# Interface edits in a minibinder against a YbjQ family protein

The target was a YbjQ family protein from Ferrimicrobium sp.

Target sequence: MIVSTTCELPGYRIDRVVGPVFGLTVRSRNAFSQAGAGLKAMFGGELKGMTKNLEDSRAQVIERMQERATELGANAVVAFRFDTSEMGGDWTEICAYGTAVVATPVG

Starting minibinder sequence: DRRAERLLRIYEREMEKARKAGDRELYEELRRFYEEFKREFSGTSDIVLRMRLILRYGAILYAAVNGGDDDAAVSFAWSILDNN

Here is the predicted structure of the unmutated complex.
């Protein structure tokens, strides 16, 4: 699955726009903060557990977005964006989204 | 939008359950998200943003009520959006 932040794919022709696709996760800030704070206290500085959890969440939401695109018959996602939103003081959404398309190599 | 109305009714049901159980913390959390979703959804006609709002607030509802199975929360959110 090709994923690009651009609206075009050099070397490809976009034959069909399938639609918007999303991969998301939502997490309680308290559970996330408690895990990170515990690791910081143990290792004396950087919140490595929090950083790893964010990277894992980013990979997960991208994977979920690609799975939805594949389910809809797409082979690429263009205009890919990655966004984090804090909600209600205690919750974080992490979201990958873009436009799922069918693209073929230009020959 | 029937999907947004269905989600709002589910919020209302879970809020009433939390109230009856005496879980004020959950009730207040659900009430805040219920009001945020209503405001944000009615404040836009952008179809893509509306889809994201349903997914976001559907996943939050499930996670808050059922305790943090992220795959289940995301599946629940998609069930609302896909008109299940």
């Amino acid at each position: 699955m090709i994923v690009s932040t651009t609206c075009e794919l050099p070397g490809y022709r976009i034959d069909r726009v399938v639609g918007p696709v999303f991969g998301l996760t939502v997490r309680s800030r308290n559970a996330f903060s408690q895990a990170g704070a515990g690791l910081k206290a143990m290792f004396g500085g950087e919140l490595k557990g929090m950083t790893k959890n964010l990277e894992d969440s980013r990979a997960q939401v991208i994977e979920r977005m690609q799975e939805r695109a594949t389910e809809l018959g797409a082979n690429a996602v263009v205009a890919f964006r990655f966004d984090t939103s804090e909600m209600g003081g205690d919750w974080t959404e992490i979201c990958a989204y873009g436009t799922a398309v069918v693209a073929t190599p230009v020959g | 939008d029937r999907r947004a109305e269905r989600l709002l009714r589910i919020y209302e049901r879970e809020m009433e359950k939390a109230r009856k159980a005496g879980d004020r913390e959950l009730y207040e959390e659900l009430r805040r998200f219920y009001e945020e979703f209503k405001r944000e959804f009615s404040g836009t006609s952008d179809i893509v943003l509306r889809m994201r709002l349903i997914l976001r607030y559907g996943a939050i509802l499930y996670a808050a009520v059922n305790g943090g199975d992220d795959d289940a929360a995301v599946s629940f959110a998609w069930s609302i959006l896909d008109n299940n």

All structures and outcomes below were predicted rather than measured, and real binding may differ.

## R52E, R56V and A63I

The first mutant combined R52E, R56V and A63I in helix 3 and was predicted to bind far more weakly than the starting design, which remained the incumbent. Originally, binder Arg52 formed salt bridges with target Asp83 and Glu93, binder Arg56 also paired with Glu93, and binder Ala63 lay against target Trp91. The mutant could not be placed reliably on the target. Removing both arginines and adding a carboxylate beside an acidic patch was a plausible cause, although no edit was isolated.

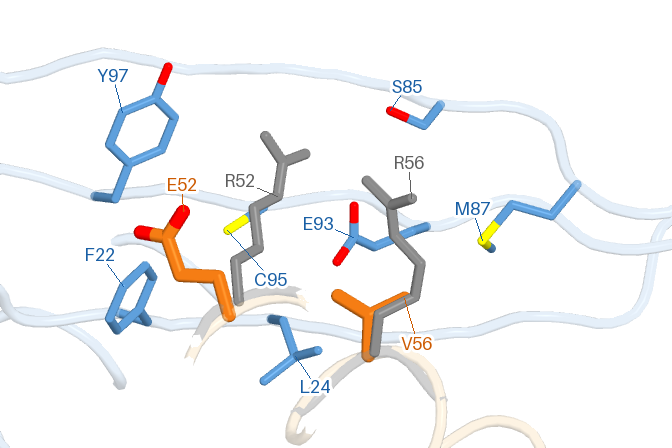
R52E and R56V, laid onto the earlier pose, are shown near target Phe22, Met87 and Glu93, with old side chains gray, new ones orange and target residues blue. Dashes in these pictures mark polar contacts in a single prediction; some don't hold up in repeat predictions, and the text doesn't count them.

## R52F and I60Y

With two new aromatics in helix 3, R52F and I60Y, the design underperformed severely in silico. No dependable binding geometry emerged. Phenylalanine could not reproduce the salt bridges of binder Arg52, and tyrosine may have been too bulky where binder Ile60 had fitted against target Val26 and Met87.

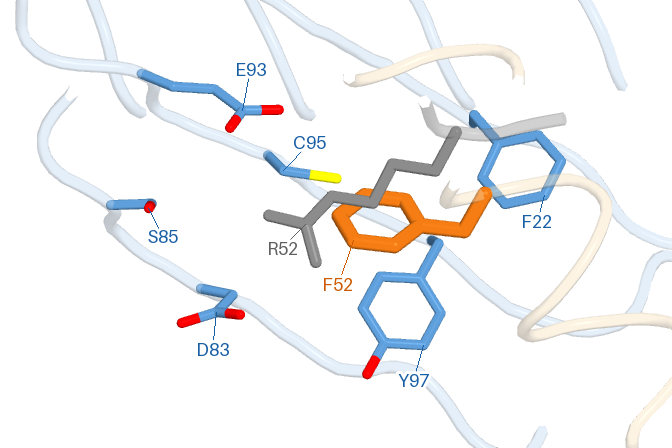
R52F is shown among target Phe22, Asp83, Glu93 and Cys95.

## W78Y

The single edit W78Y, in helix 4, was predicted to make the design bind more tightly. Binder Trp78 had rested against target Phe22 and Arg68. Tyrosine kept the Arg68 contact and exchanged the packing on Phe22 for a hydrogen bond to its backbone, suggesting that a polar group served this site better than a broad ring surface. This mutant became the incumbent.

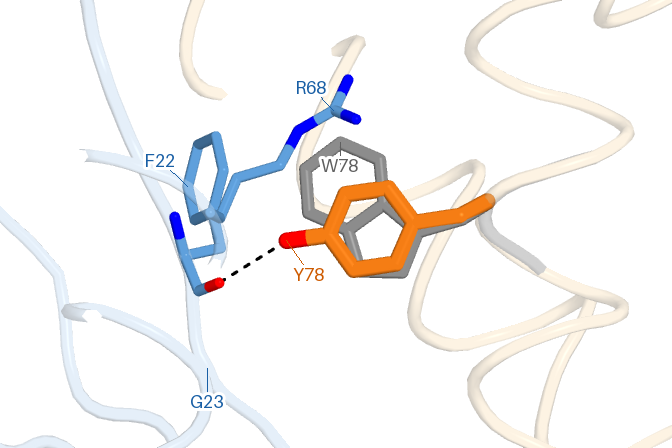
W78Y is shown beside target Phe22, Gly23 and Arg68, with the old binder laid onto the new pose.

## R52K and L55I

The helix 3 pair R52K and L55I underperformed the incumbent in silico. Binder Lys52 still reached target Phe22 and Asp83 but lost the salt bridge to Glu93 and the contact with Cys95. Binder Ile55 touched target Phe22 and Leu24, as leucine had, while binder Glu29 and Ala64 stopped packing against target Trp91. Lysine's amine probably spanned the two acids less well than arginine's broad guanidinium, though L55I may have contributed.

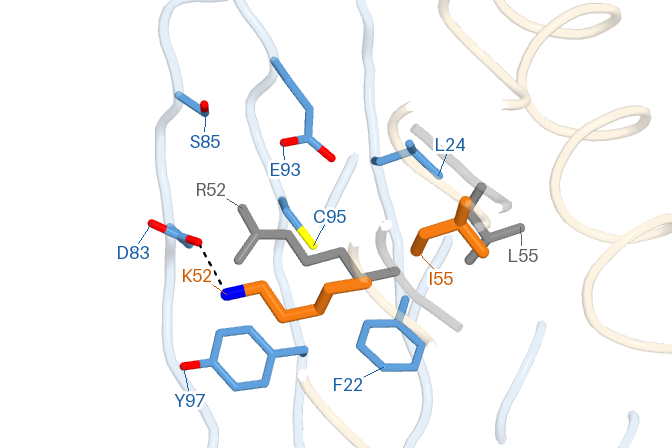
R52K and L55I are shown with target Phe22, Leu24, Asp83 and Glu93.

## A64N, V74Q and Y78W

Combining A64N in helix 3 with V74Q and Y78W in helix 4 left predicted binding about the same. Binder Asn64 stayed against target Trp91, and binder Gln74 added a hydrogen bond to the backbone of target Leu24. That bond may have offset the one lost with binder Tyr78. The incumbent was retained.

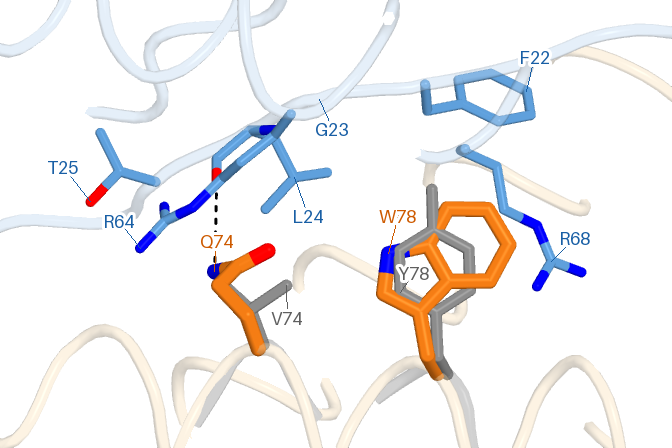
V74Q and Y78W are shown with target Phe22, Leu24, Arg64 and Arg68.

## E29M

E29M, in helix 2, performed on a par with the incumbent in silico and was not adopted. Binder Glu29 had packed against and hydrogen-bonded to target Trp91, while lying near the like charge of target Asp90. Methionine made nonpolar contacts with target Phe32 and Trp91. Added packing and reduced repulsion perhaps balanced the missing hydrogen bond.

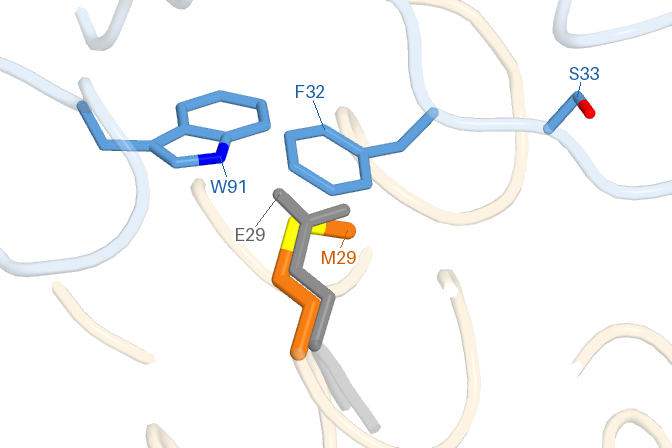
E29M is shown near target Phe32, Ser33 and Trp91.

## E29S, A64V and D82N

A mutant carrying E29S, A64V and D82N, in helices 2, 3 and 4 respectively, was predicted to bind more weakly. Binder Ser29 made no lasting contact, and binder Asn82 only grazed target Arg68, with which aspartate had formed a salt bridge. Binder Val64 still met target Trp91, but the pose shifted. The lost polar interactions offered a likely explanation, although the edits could not be separated.

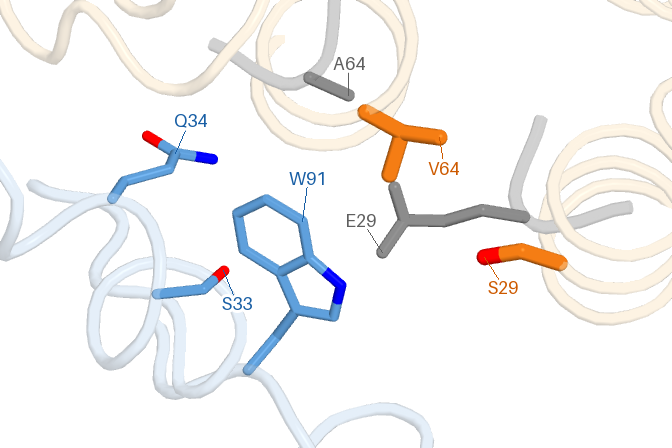
A64V and E29S are shown with target Ser33, Gln34 and Trp91.

## R32E, R56K and D70G

Together, R32E in helix 2, R56K in helix 3 and D70G in helix 4 underperformed by a wide margin in silico. Binder Lys56 kept a hydrogen bond to target Ser85 but no longer formed a salt bridge with target Glu93. Binder Gly70 forfeited aspartate's bonds to target Thr25 and Arg64, and binder Glu32 found no stable partner. The binder also moved on the target, plausibly because charge pairs had been lost at separate sites.

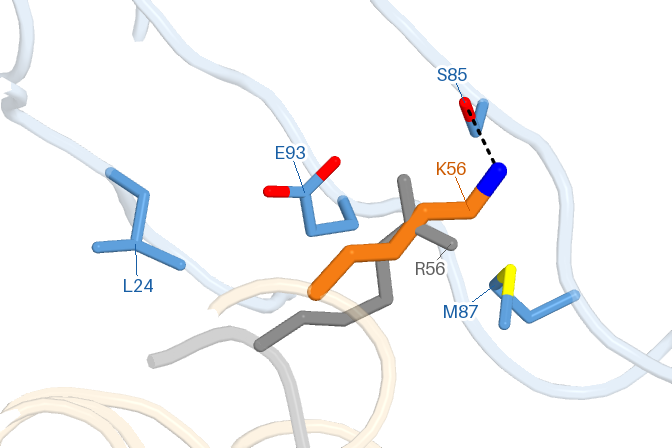
R56K is shown with target Leu24, Ser85, Met87 and Glu93.

## K17L, A63L and Y78W

The next mutant, with K17L, A63L and Y78W, was predicted to bind more weakly. Binder position 17, in helix 1, had no steady target contact before or after. Binder Leu63 reached target Val26 as well as Trp91, but binder Ala59 and Ala64 lost their respective contacts with those residues, hinting at crowding. The return to binder Trp78 removed a hydrogen bond to the target backbone and might alone have explained the decline.

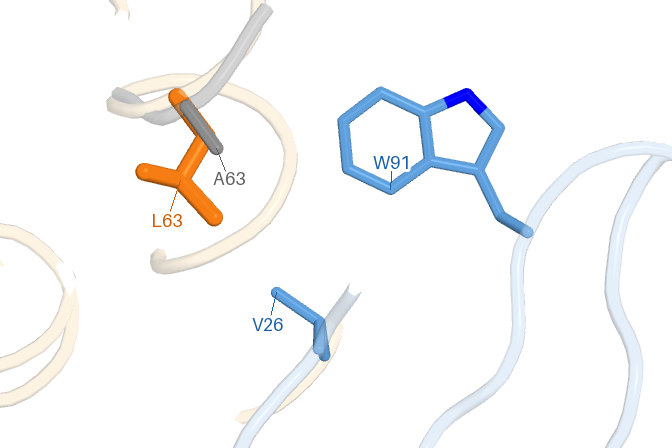
A63L is shown with target Val26 and Trp91.

## V48P, L55E and Y78H

V48P and L55E in helix 3, joined by Y78H in helix 4, underperformed in silico. All three positions lost their interactions with target Phe22, while keeping those with target Pro20, Leu24 and Arg68, respectively. A carboxylate at binder position 55 probably suited this hydrophobic patch poorly, though its share of the effect was unknown.

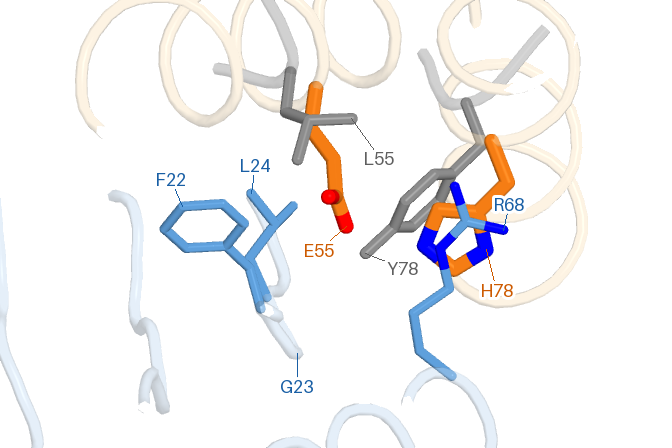
Y78H and L55E are shown with target Phe22, Leu24 and Arg68.

## M51K, L55F and A63R

The helix 3 edits M51K, L55F and A63R gave a mutant predicted to bind much more weakly. Its position on the target was too uncertain to assign contacts. Binder Met51 had covered target Pro20 and Phe22, with binder Leu55 alongside, and binder Ala63 had sat against target Trp91. Added charge and bulk were presumably hard to accommodate on these nonpolar surfaces.

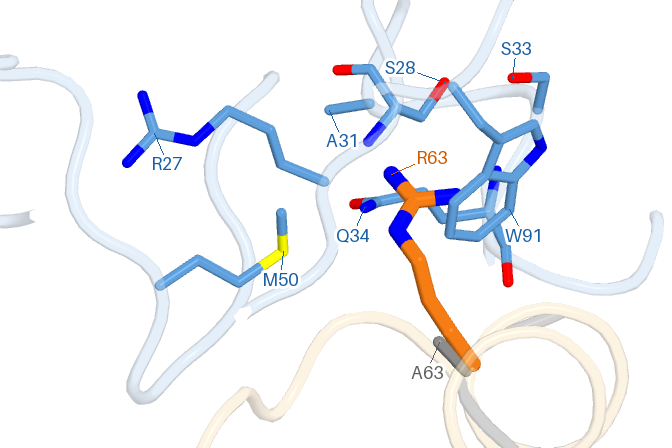
A63R, laid onto the earlier pose, is shown near target Arg27, Ser28 and Trp91.

## R52Y

On its own, R52Y in helix 3 underperformed the incumbent in silico. Tyrosine stayed against target Phe22 and hydrogen-bonded to target Glu93, but both salt bridges disappeared. The pose shifted, and binder Val48 lost touch with target Phe22. Since every replacement of binder Arg52 had accompanied a decline, the site appeared to favor a cation able to engage both acids.

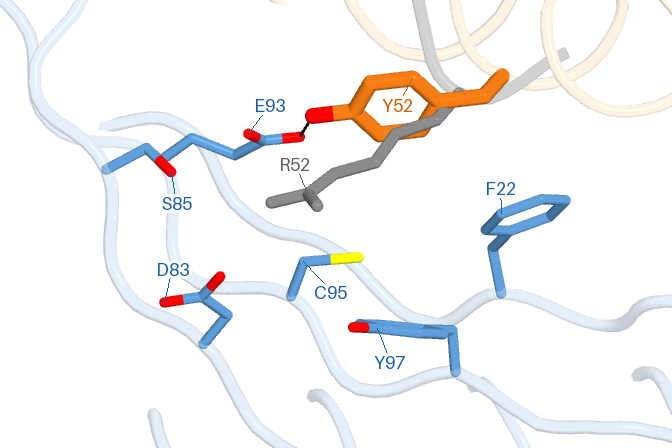
R52Y is shown among target Phe22, Asp83, Glu93 and Tyr97.

## E36Q and Y78Q

Two glutamine edits, E36Q in helix 2 and Y78Q in helix 4, outperformed the incumbent in silico. Binder Glu36 had only brushed target Met87 and Gly88, whereas Gln36 hydrogen-bonded to the Met87 backbone, perhaps because an amide can donate hydrogen bonds as well as accept them. Binder Gln78 stayed against target Arg68 but gave up the bond to target Phe22, which was evidently dispensable here. Neither edit could be credited alone, and both were carried forward.

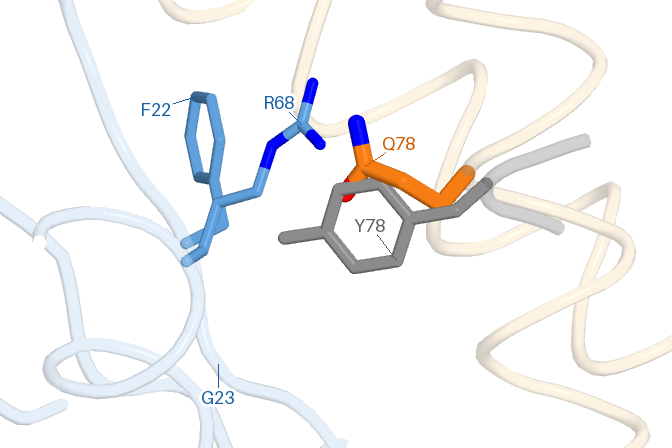
Y78Q is shown beside target Phe22, Gly23 and Arg68.

## E29K and I60L

Adding E29K in helix 2 and I60L in helix 3 produced a mutant predicted to bind far more weakly. Binder Lys29 formed a salt bridge with target Asp90 but abandoned target Trp91, while binder Leu60 kept isoleucine's partners. Elsewhere, binder Leu55, Ala64 and Gln78 lost contact with target Leu24, Trp91 and Arg68, respectively. These scattered losses seemed to outweigh the gains, which included a salt bridge from binder Asp70 to target Arg27, but did not clearly explain so large a drop.

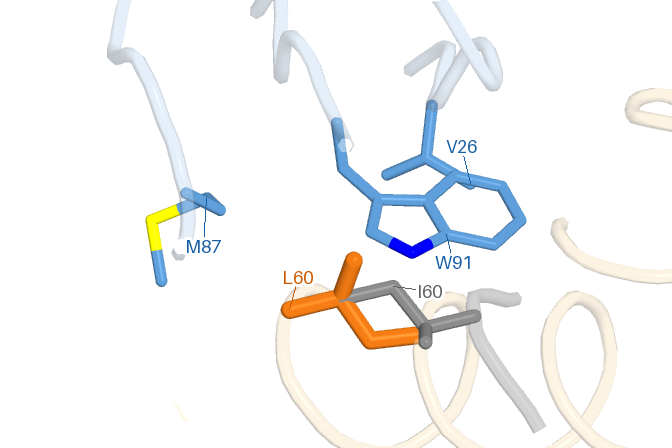
I60L is shown with target Val26, Met87 and Trp91.

## Q78F

The helix 4 mutant Q78F underperformed in silico. Phenylalanine settled against target Phe22 and Leu24 and left target Arg68, glutamine's partner. As in the comparison of tryptophan with tyrosine, more hydrophobic packing brought no advantage, which suggested a preference for a polar side chain alongside Arg68.

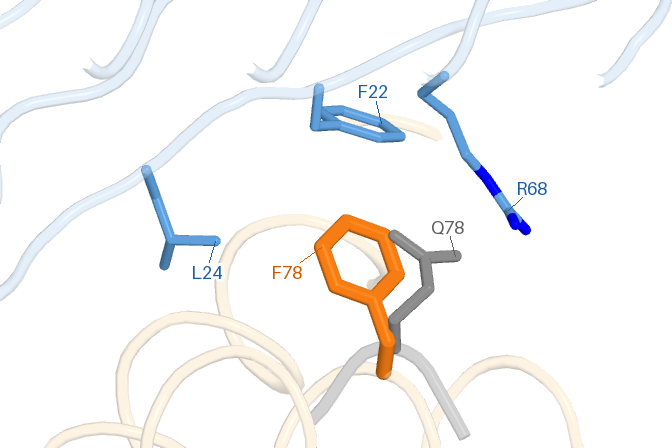
Q78F is shown with target Phe22, Leu24 and Arg68.

## K20R, R32K and F33V

With K20R in helix 1 and R32K and F33V in helix 2, the design was predicted to bind more tightly and became the incumbent. Binder Arg32 had scarcely reached target Gly89, whereas Lys32 formed a salt bridge with target Asp90. Binder Val33 surrendered most of phenylalanine's packing against target Met87 and Trp91, yet binder Gln36 gained packing on Met87 and a hydrogen bond to the backbone of target Gly88. The smaller side chain may have let helix 2 fit this region better, although no edit was tested alone. Binder Arg20 made no persistent target contact.

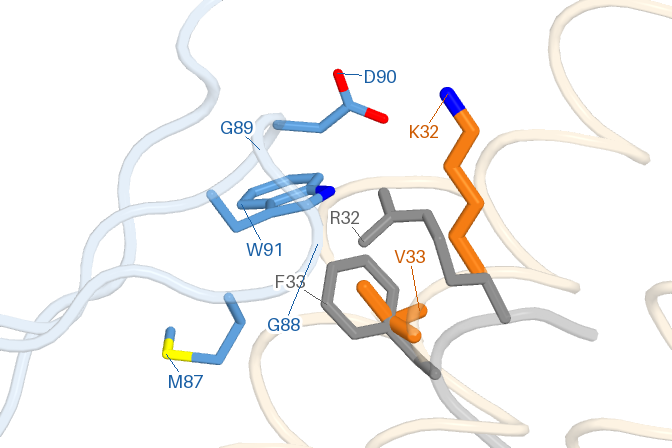
F33V and R32K are shown with target Met87, Gly88, Asp90 and Trp91.

## K32R and I47V

K32R in helix 2 and I47V in helix 3 made no appreciable difference to predicted binding, so the incumbent stood. Binder Arg32 preserved the salt bridge with target Asp90, and binder position 47 remained without a steady partner. Either cation therefore seemed adequate, implying that the preceding gain had not required lysine specifically.

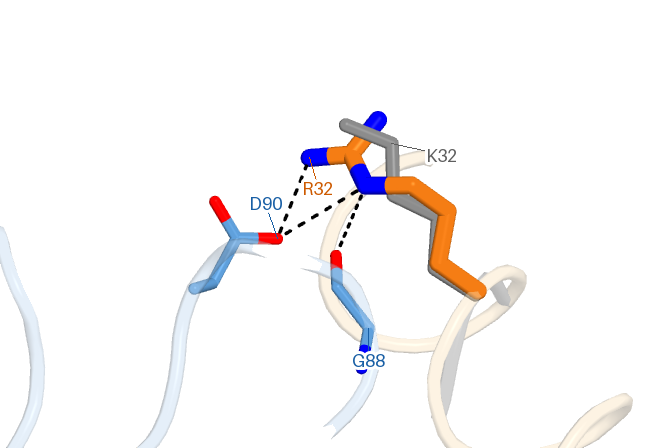
K32R is shown near target Gly88 and Asp90.

## The design with K20R, R32K, F33V, E36Q and W78Q

The best design overall carried these five edits and was predicted to bind far more tightly than the starting design, with a confidently modelled interface.

Final sequence: DRRAERLLRIYEREMEKARRAGDRELYEELRKVYEQFKREFSGTSDIVLRMRLILRYGAILYAAVNGGDDDAAVSFAQSILDNN

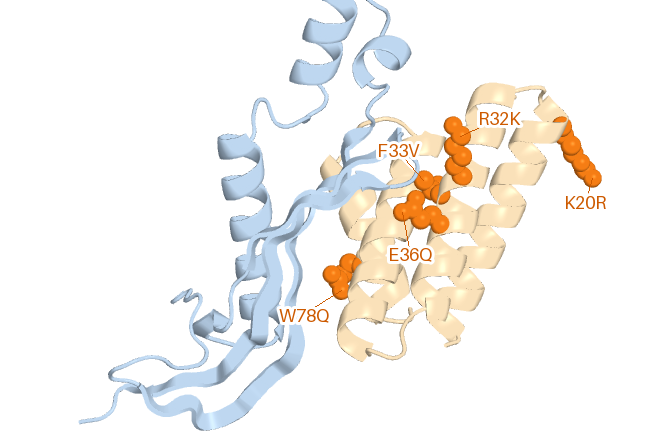
The final complex is shown with the target pale blue, the binder pale orange and side chains that differ from the start as orange spheres.

The predictions favored leaving the center of the interface, binder helix 3, intact. Its Arg52 paired with target Asp83 and Glu93, supported by binder Arg56. On one side, nonpolar binder Val48, Met51 and Leu55 covered target Pro20, Phe22 and Leu24. On the other, binder Ile60 and the small alanines at 59, 63 and 64 fitted the patch formed by target Val26, Met87 and Trp91.

The flanking helices fared best with mostly polar contacts. In binder helix 2, the favored combination was glutamate or methionine at 29 against target Trp91, a cation at 32 for target Asp90, valine at 33, and glutamine at 36 for the target backbone. In helix 4, it was glutamine at 78 beside target Arg68, with aspartates at 70, 71 and 82 pairing with target Arg64 and Arg68.

The predictions most directly disfavored replacing binder Arg52 or placing phenylalanine or tryptophan at binder position 78. Evidence from combined edits also argued against adding charge or bulk to the nonpolar face of helix 3, giving up the salt bridges of binder Arg56, Asp70 or Asp82, and drawing binder position 29 away from target Trp91.